# Fitting a minibinder to Inhella transketolase

The target is transketolase from Inhella, possibly just one domain of the enzyme. The site combines a helical face, a neighboring strand surface and the loops around them.

Target sequence: MRKSWMHLLNQVATQRPELLLLTGDQGYGLVESFEMAHPTRFISLGLADQALAGVAAGLASEGQRVVLHAGRQGARLLPALRELLPGQSVIVVETDSNEPLPHQLPGWLLATPACPQELLASLRQLLARGEPSWLRLGPDGTQPLRGASPTVQLGQWVPLRAEAAPARTALLGSGTGLARTRPLAPQATHFSLPLWGEPAAPFQAEQIARFDELFVTREDGLADWMLRVAADAGLGGRVHPV

The binder has 70 residues, with four strands and a helix.

Starting binder: MEPRLVLYRVDTPFGEPGAVLRRGNTYSVFVVAYDDTDDEEIERYFEELFRSLGIVPRLKIHIVRRKRER

Structure prediction before any mutation:
């Protein structure tokens, strides 16, 4: 997804003059096309974690749309990001990580697109909203999942295919976990959840309640998050991590 | 054509690198500073810096405090 991301980010920046790109030491080799196209809207702050988070917060407080490239250093940056970004419209972009996403961050959006079409649709939602967000890029060469671009909304499960008949079992995946789940329950209705996190919690009970059994992928911490959300709604018995 | 925004890195004596966002004659300075440097010292530094460059800006200073580990 990194090639798709660079192309998308440059297009969005052309249309959104308030968009700024910040990186630490992990952005080199990833963001040079943006720096060449938009040299007055880019800085690198190197290994300065507090500076990276603090500058991002300050820029966002002045009405800028800030994209902060964390690369693989999301866990290292998280204490500073947790402290300084609450209430700030900053998109934190992470690559090459298998760690659970920080789904316990109050008010943060989490985006785990499984393909380039989900990436585009998810980014449009992040840009339309004001919450801080954490976007995890999938691997390069990821293929389209659908013939048409999906509609992505916060906390809404997106079917991979039109349902042919009612199903009692659902299979929910996100990001890299999505492709792995198809063989596990071939009779289930298969969904993607590209845009989740704490603000998405109120939308889950109605979607869970449609099914007798829900299988949820463990990748990115999605299953752990869904178990908590389902338990709060009295539906925890339906949810099965896979 | 004159850029609408100019974002650039700035090194400071107060700690880690900061940034400046220029919009016309408005300069927003984002500085990371240790707890032992007071706000007025930081403000005087940037006022003097811009004066030395011949600039009379509308200056906005954002200070991010960092505690020294000793």
């Amino acid at each position: 997804m990194r090639k798709s991301w660079m192309h998308l980010l440059n297009q969005v920046a052309t249309q959104r003059p308030e968009l700024l790109l910040l990186t630490g030491d992990q952005g080199y080799g990833l963001v040079e096309s943006f720096e060449m196209a938009h040299p007055t809207r880019f800085i690198s702050l190197g290994l300065a974690d507090q500076a990276l988070a603090g500058v991002a917060a300050g820029l966002a407080s002045e009405g800028q749309r800030v994209v902060l490239h964390a690369g693989r250093q999301g866990a290292r940056l998280l204490p500073a990001l947790r402290e300084l970004l609450p209430g700030q419209s900053v998109i934190v972009v992470e690559t090459d990580s298998n760690e659970p996403l920080p789904h316990q961050l109050p008010g943060w959006l989490l985006a785990t697109p499984a393909c380039p079409q989900e990436l585009l649709a998810s980014l449009r939602q992040l840009l339309a909203r004001g919450e801080p967000s954490w976007l995890r890029l999938g691997p390069d060469g990821t293929q389209p999942l659908r013939g048409a671009s999906p509609t992505v909304q916060l906390g809404q499960w997106v079917p991979l295919r039109a349902e042919a008949a009612p199903a009692r079992t659902a299979l929910l995946g996100s990001g890299t976990g999505l492709a792995r789940t198809r063989p596990l329950a071939p009779q289930a209705t298969h969904f993607s959840l590209p845009l989740w996190g704490e603000p998405a919690a109120p939308f889950q009970a109605e979607q869970i309640a449609r099914f007798d059994e829900l299988f949820v992928t463990r990748e990115d911490g999605l299953a752990d998050w869904m178990l908590r959300v389902a338990a709060d709604a009295g539906l925890g018995g339906r949810v099965h991590p896979v | 054509m004159e850029p609408r925004l100019v974002l650039y890195r700035v090194d400071t004596p107060f700690g880690e690198p900061g940034a400046v966002l220029r919009r016309g004659n408005t300069y927003s300075v984002f500085v990371v500073a240790y707890d032992d440097t007071d706000d007025e010292e930081i403000e005087r530094y940037f006022e003097e810096l811009f004066r030395s460059l011949g600039i009379v800006p509308r200056l906005k200073i954002h200070i991010v405090r960092r505690k020294r580990e000793r």

Structures and effects on binding are all computed, not measured: each verdict reflects how a predictive model rates the interface. Every variant is built on and compared with the best design so far, called the reference. Swaps are always in the binder, and target residues are marked as such.

## The first strands

Problem. Arg9 rests on target Leu45, Leu21 meets target Leu59 and Gln64, and Lys60 grazes target Glu62. What does Arg9→Gly/Leu21→Glu/Lys60→Asn do?

Solution. It is expected to hurt badly. No reliable binding arrangement emerges. Plausible causes are a charge beside target Leu59 and a flexible glycine within a strand.

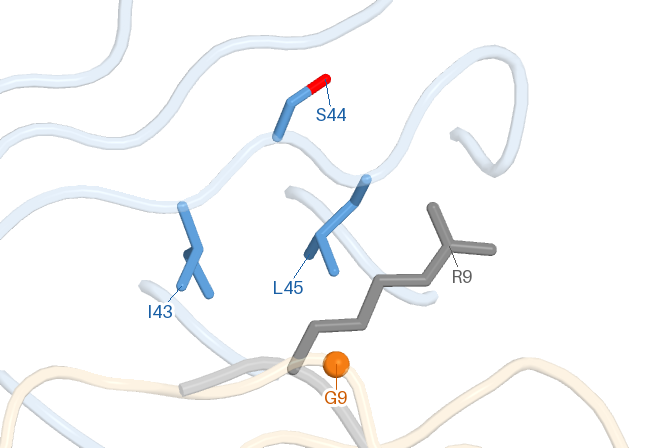
Arg9→Gly overlaid on the reference pose near target Ile43, Ser44 and Leu45, with the old side chain gray, the new orange and target residues blue. Here and below, any dashes link polar atoms that lie close in one sampled model; some don't hold up in repeat predictions, and the text doesn't count them.

Problem. Leu7 nestles among target Leu20, Arg41, Phe42, Ile43 and Leu59, with a backbone hydrogen bond to target Thr40. Arg23 brushes target Gln64, and Ser28 hydrogen-bonds to target Glu62. How does Leu7→Met/Arg23→Phe/Ser28→Asp fare?

Solution. These swaps are expected to hurt severely, and the binder's placement becomes uncertain. Asp28 may repel the glutamate that serine could bond with.

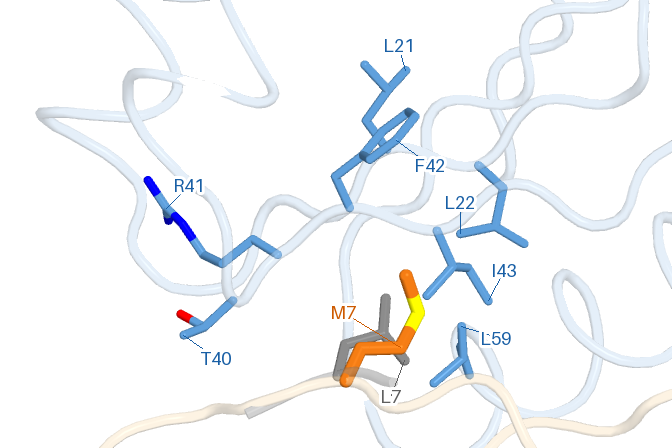
Leu7→Met overlaid on the reference pose near target Phe42, Ile43 and Leu59.

Problem. Arg4 has no lasting contact, Leu5 bonds through its backbone to target Thr40, and Leu7 occupies its hydrophobic pocket. What follows from Arg4→Gly/Leu5→Glu/Leu7→Met?

Solution. The variant is expected to hurt greatly. Met7 keeps leucine's contacts and adds target Leu22, Glu5 bonds to target Gln64, and Lys60 forms a salt bridge with target Glu62. Positions 3 and 5 lose target Thr40, so a looser N-terminus may outweigh those gains.

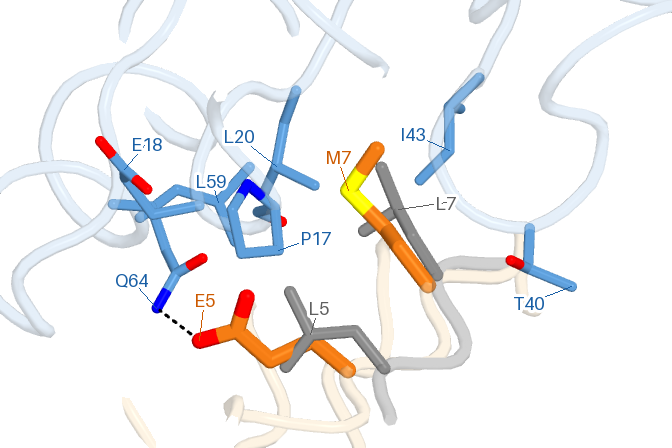
Leu7→Met and Leu5→Glu with target Leu20, Thr40, Leu59 and Gln64.

Problem. Leu5 bonds to target Thr40, while Leu7 and Leu21 both touch target Leu59. What about Leu5→Lys/Leu7→Ile/Leu21→Ile?

Solution. This is expected to hurt heavily, leaving no dependable complex. Isoleucine branches closer to the backbone than leucine and may fit poorly despite being hydrophobic.

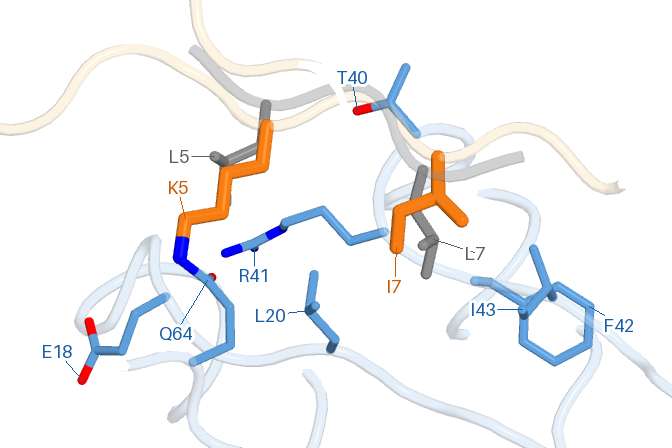
Leu7→Ile and Leu5→Lys overlaid on the reference pose near target Leu20, Thr40 and Ile43.

Problem. Arg4 is unpartnered, Leu7 reaches target Leu20 and Leu59, and binder Pro17 skims target Leu45, Ala48 and Ala51. How does Arg4→Gln/Leu7→Val/Pro17→Ile compare?

Solution. It is expected to hurt substantially, and the model cannot place the binder with assurance. Valine may underfill the pocket, and losing proline may relax its loop.

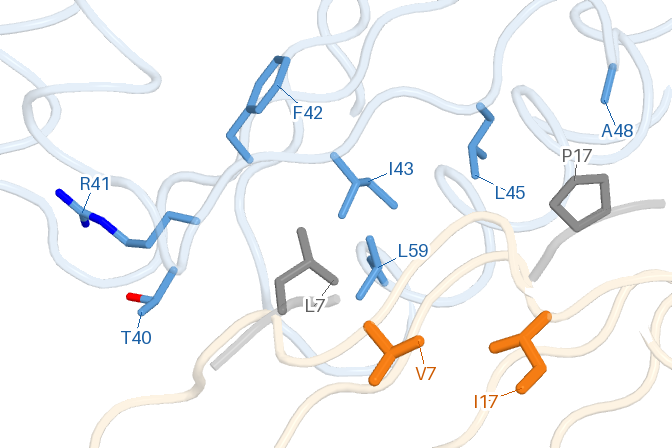
Leu7→Val and Pro17→Ile overlaid on the reference pose near target Ile43, Leu45 and Leu59.

## The loops and the sheet's edges

Problem. Arg4 has no regular partner, Val6 leans on target Thr40, and Val64 lies against target Gly54. What does Arg4→Glu/Val6→Pro/Val64→Thr do?

Solution. The combination is expected to hurt. Thr64 shifts to target Leu84, and Pro6 only grazes target Thr40. Pro3 and Leu5 lose that threonine, and Leu7 loses target Arg41. Proline may distort the start of the first strand.

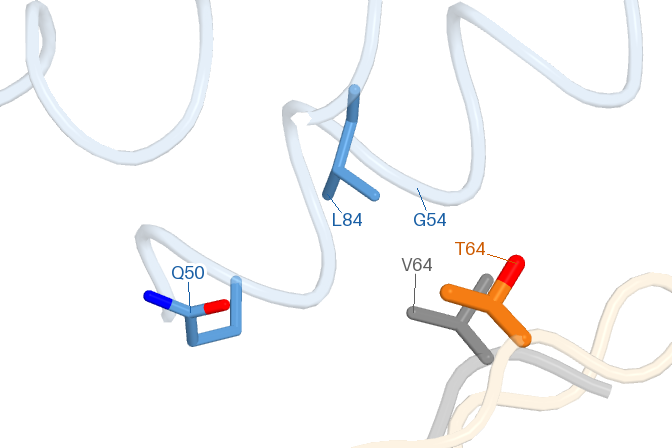
Val64→Thr with target Gln50, Gly54 and Leu84.

Problem. Glu16 touches target Ala48 and bonds to the backbone of target Ala51, binder Pro17 lightly meets both, and Leu21 contacts target Leu59 and Gln64. What comes of Glu16→Pro/Pro17→Val/Leu21→Met?

Solution. These swaps are expected to hurt sharply, with no trustworthy docking. Moving the proline could reshape the loop, or methionine could fit less well than leucine.

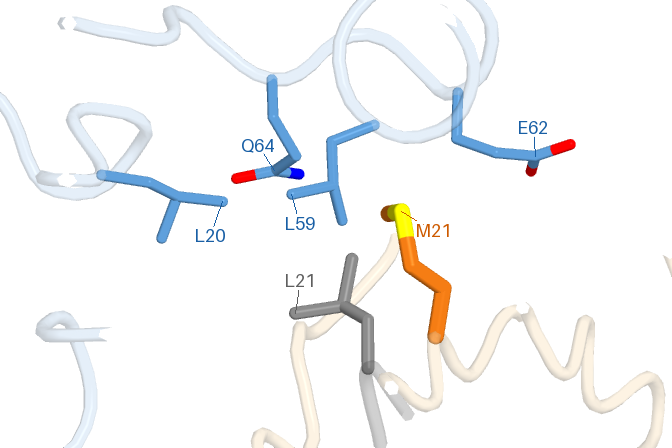
Leu21→Met with target Leu20, Leu59, Glu62 and Gln64.

Problem. Arg4 lacks a stable contact, Tyr8 brushes target Ile43, and Arg9 lies on target Leu45. How does Arg4→Ile/Tyr8→Ser/Arg9→Tyr fare?

Solution. It is expected to hurt badly, and the complex is poorly defined. Serine may support the strand less well, and a rigid ring may not substitute for arginine's flexible chain.

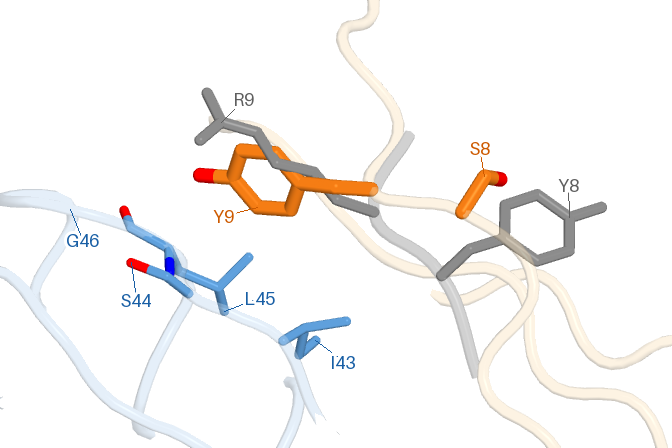
Arg9→Tyr and Tyr8→Ser overlaid on the reference pose near target Ile43, Ser44 and Leu45.

Problem. Leu5 bonds to target Thr40, Ala33 has no lasting target contact, and Val64 meets target Gly54. What follows from Leu5→Pro/Ala33→Val/Val64→Thr?

Solution. This variant is expected to help and becomes the reference. Pro5 gives up the hydrogen bond and skims target Pro17 and Thr40, while Pro3 loses target Thr40. Thr64 meets target Leu84, and Tyr34 gains target Gln50. Proline may steady the loop and valine the strand. Thr64 also appears in an unfavorable variant, so it does not ensure a gain.

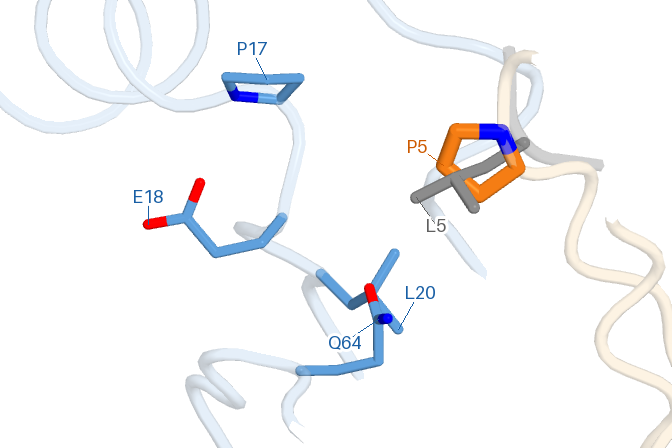
Leu5→Pro with target Pro17, Glu18, Leu20 and Gln64.

Problem. Glu16 now lies against target Ala48 and Ala51, while Leu49 and Lys67 have no regular target partners. What does Glu16→Asp/Leu49→Tyr/Lys67→Pro do?

Solution. It is expected to help, and all three swaps carry forward. Asp16 keeps both alanines, while Tyr49 and Pro67 stay unpartnered. Val32 and Thr64 gain target Gly54, and Glu69 reaches target Gln50. Ala19 loses target Val55, and Arg66 loses a hydrogen bond to target Gln50. A stiffer tail may contribute, but the contacts single out no swap.

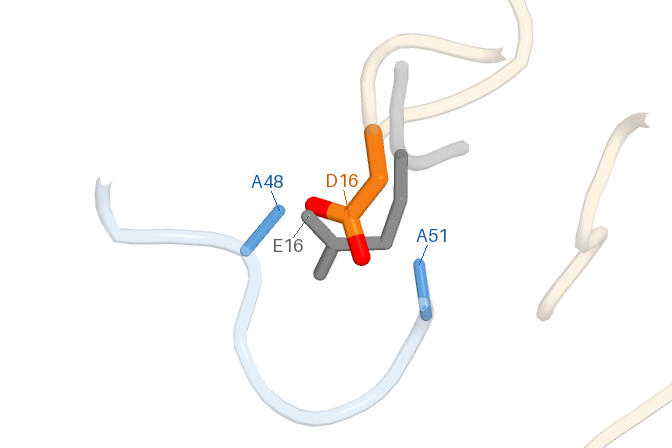
Glu16→Asp with target Ala48 and Ala51.

## Along the target's helices

Problem. Val32 covers target Ala51 and Gly54, and Ile42 makes no lasting target contact. Arg66 touches target Ala80 and forms a salt bridge with target Glu83. How does Val32→Thr/Ile42→Val/Arg66→Tyr compare?

Solution. The set is expected to help and gives the next reference. Thr32 keeps only target Ala51. Tyr66 and Pro67 settle against target Gln50, the Arg65 backbone bonds to it, and Ala19 regains target Val55. Asp16 loses target Ala51, Phe30 loses target Glu62, and Glu69 leaves target Gln50. A closer fit around that glutamine may repay the lost salt bridge.

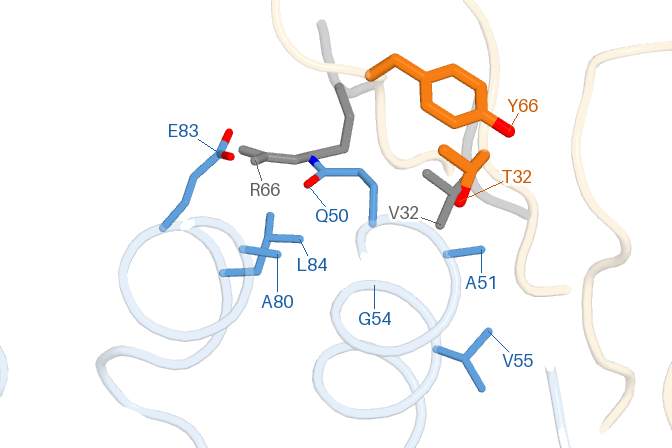
Arg66→Tyr and Val32→Thr with target Gln50, Ala51, Gly54 and Glu83.

Problem. Tyr8 grazes target Ile43, Leu21 meets target Leu59 and Gln64, and Phe30 spans target Val55, Gly58 and Leu59. What about Tyr8→His/Leu21→Val/Phe30→Gln?

Solution. This is expected to hurt severely, with no credible arrangement of the chains. A shorter residue at 21 and a polar one at 30 probably cover the hydrophobic helix face poorly.

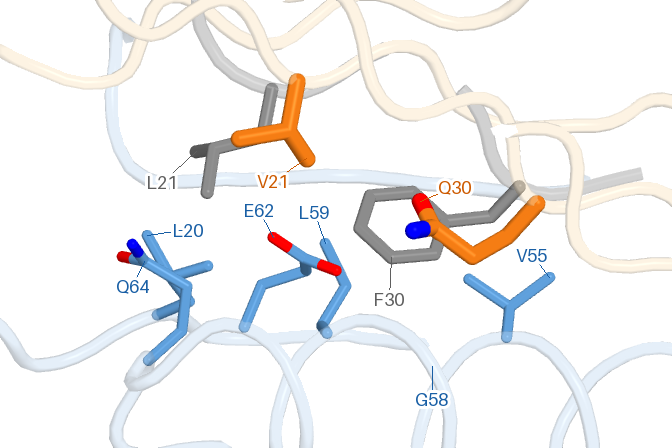
Phe30→Gln and Leu21→Val with target Val55, Gly58, Leu59 and Gln64.

Problem. Tyr27 has no regular target partner, Phe30 lies over target Gly58 and its neighbors, and Tyr66 rests on target Gln50. What comes of Tyr27→Phe/Phe30→Met/Tyr66→Ile?

Solution. These swaps are expected to hurt greatly, and the binder's position is unresolved. Glycine leaves a flat spot on a helix, which a ring may cover better than methionine can.

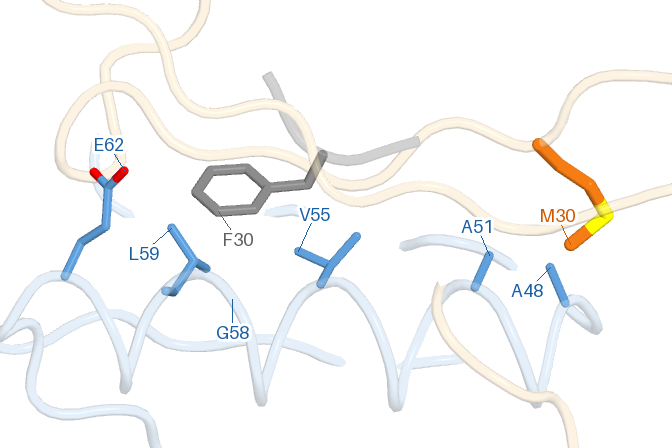
Phe30→Met overlaid on the reference pose near target Val55, Gly58 and Leu59.

## The two outer strands and their surroundings

Problem. Leu7 sits in its pocket, His62 touches and hydrogen-bonds to target Glu62, and Thr64 meets target Gly54 and Leu84. What does Leu7→Phe/His62→Asn/Thr64→His do?

Solution. It is expected to hurt considerably, although much of the interface survives. Phe7 keeps leucine's partners, Asn62 still bonds to target Glu62, and Phe30 regains that glutamate. His64 bonds to the backbone of target Gly54 but loses target Leu84, and Arg65 loses target Gln50. The bulkier rings may disturb the fit, though the contacts hardly explain so large an effect.

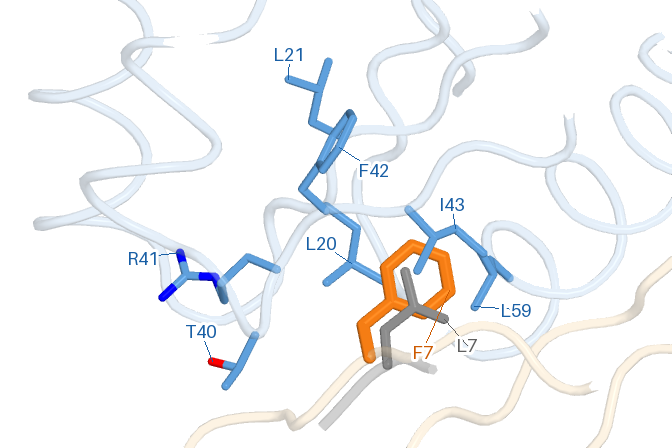
Leu7→Phe with target Leu20, Phe42, Ile43 and Leu59.

Problem. Leu7 has mostly hydrophobic neighbors, His62 bonds to target Glu62, and Tyr66 touches target Gln50. How does Leu7→Glu/His62→Phe/Tyr66→Asp fare?

Solution. The variant is expected to hurt heavily and yields no convincing complex. Burying a charge at 7 is probably costly, and phenylalanine cannot make histidine's hydrogen bond.

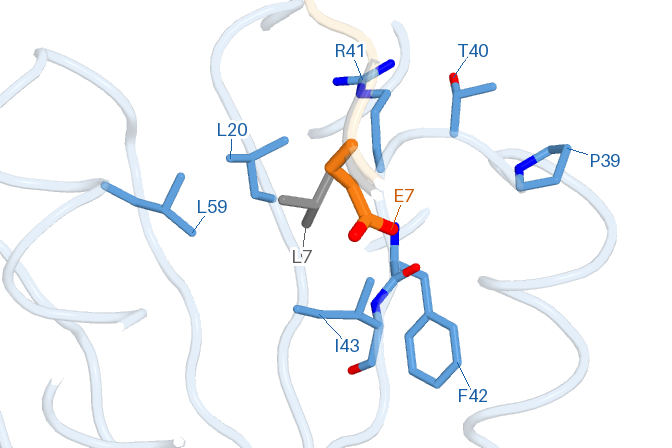
Leu7→Glu overlaid on the reference pose near target Leu20, Ile43 and Leu59.

Problem. Pro5 rests on target Pro17, Val6 on target Thr40, and Asp16 on target Ala48. What follows from Pro5→Tyr/Val6→His/Asp16→Ile?

Solution. This is expected to hurt. Tyr5 adds target Gln64 and a backbone bond to target Thr40, His6 keeps that threonine, and Ile16 moves to target Gln50 and Ala51. Arg9 gains target Ile43, and binder Pro17 gains target Ala48. However, Arg65 and Pro67 lose target Gln50, perhaps because Ile16 displaces them.

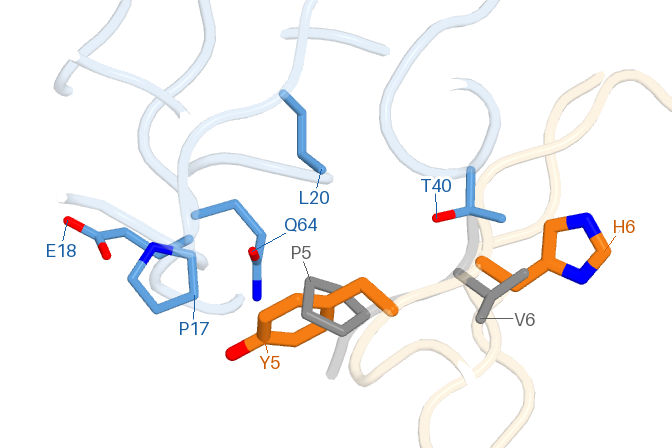
Pro5→Tyr and Val6→His with target Pro17, Thr40 and Gln64.

Problem. Val6 touches target Thr40, Glu48 has no lasting target contact, and Lys60 brushes target Glu62. How does Val6→Asp/Glu48→Asp/Lys60→Arg compare?

Solution. It is expected to make little difference, so the reference stays. Asp6 still touches target Thr40, and Arg60 forms a salt bridge with target Glu62. That bridge may be too exposed to add much, or another swap may offset it.

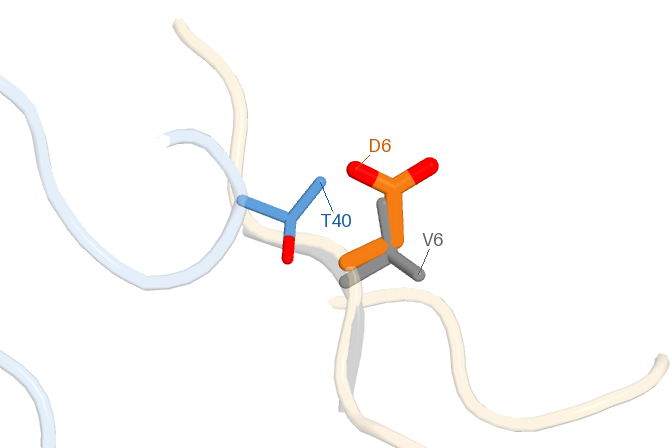
Val6→Asp with target Thr40.

## What this target wants

The best design carries Leu5→Pro/Ala33→Val/Val64→Thr, Glu16→Asp/Leu49→Tyr/Lys67→Pro and Val32→Thr/Ile42→Val/Arg66→Tyr. It is predicted to bind far better than the start, with a confidently modelled interface.

Final binder: MEPRPVLYRVDTPFGDPGAVLRRGNTYSVFVTVYDDTDDEEVERYFEEYFRSLGIVPRLKIHITRYPRER

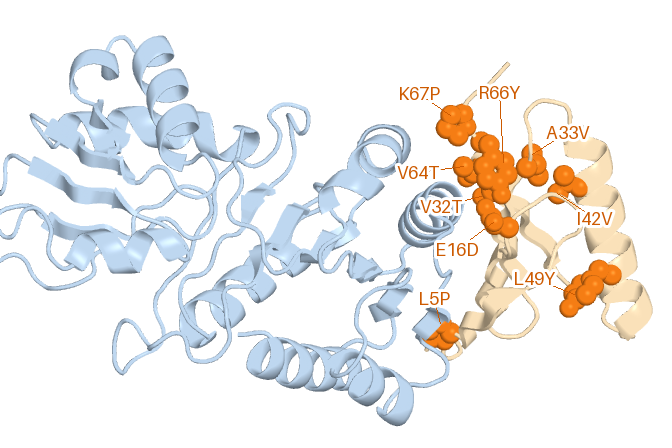
The final complex, with the target pale blue, the binder pale orange and side chains that differ from the start as orange spheres.

Because swaps come in groups, each preference is an inference. The predictions favor a hydrophobic center: Leu7 in the pocket by target Leu20, Phe42 and Ile43, its backbone bonded to target Thr40; Leu21 against target Leu59; and the Phe30 ring over target Val55 and Gly58. Every variant altering one of these is expected to hurt greatly, even when the replacement is hydrophobic.

Around that center, the predictions favor Arg9 beside target Ser44 and Leu45, and hydrogen-bond donors at 23, 28 and 62 facing target Glu62. Compact residues at 19, 32 and 64 suit the helix face, while the Arg65 backbone, Tyr66 and Pro67 enclose target Gln50.

They argue against charge in the hydrophobic center, an acid facing target Glu62, and proline at 6, although the loop at 5 accepts it. An extra hydrogen bond or salt bridge at the rim is not by itself a sign of stronger predicted binding.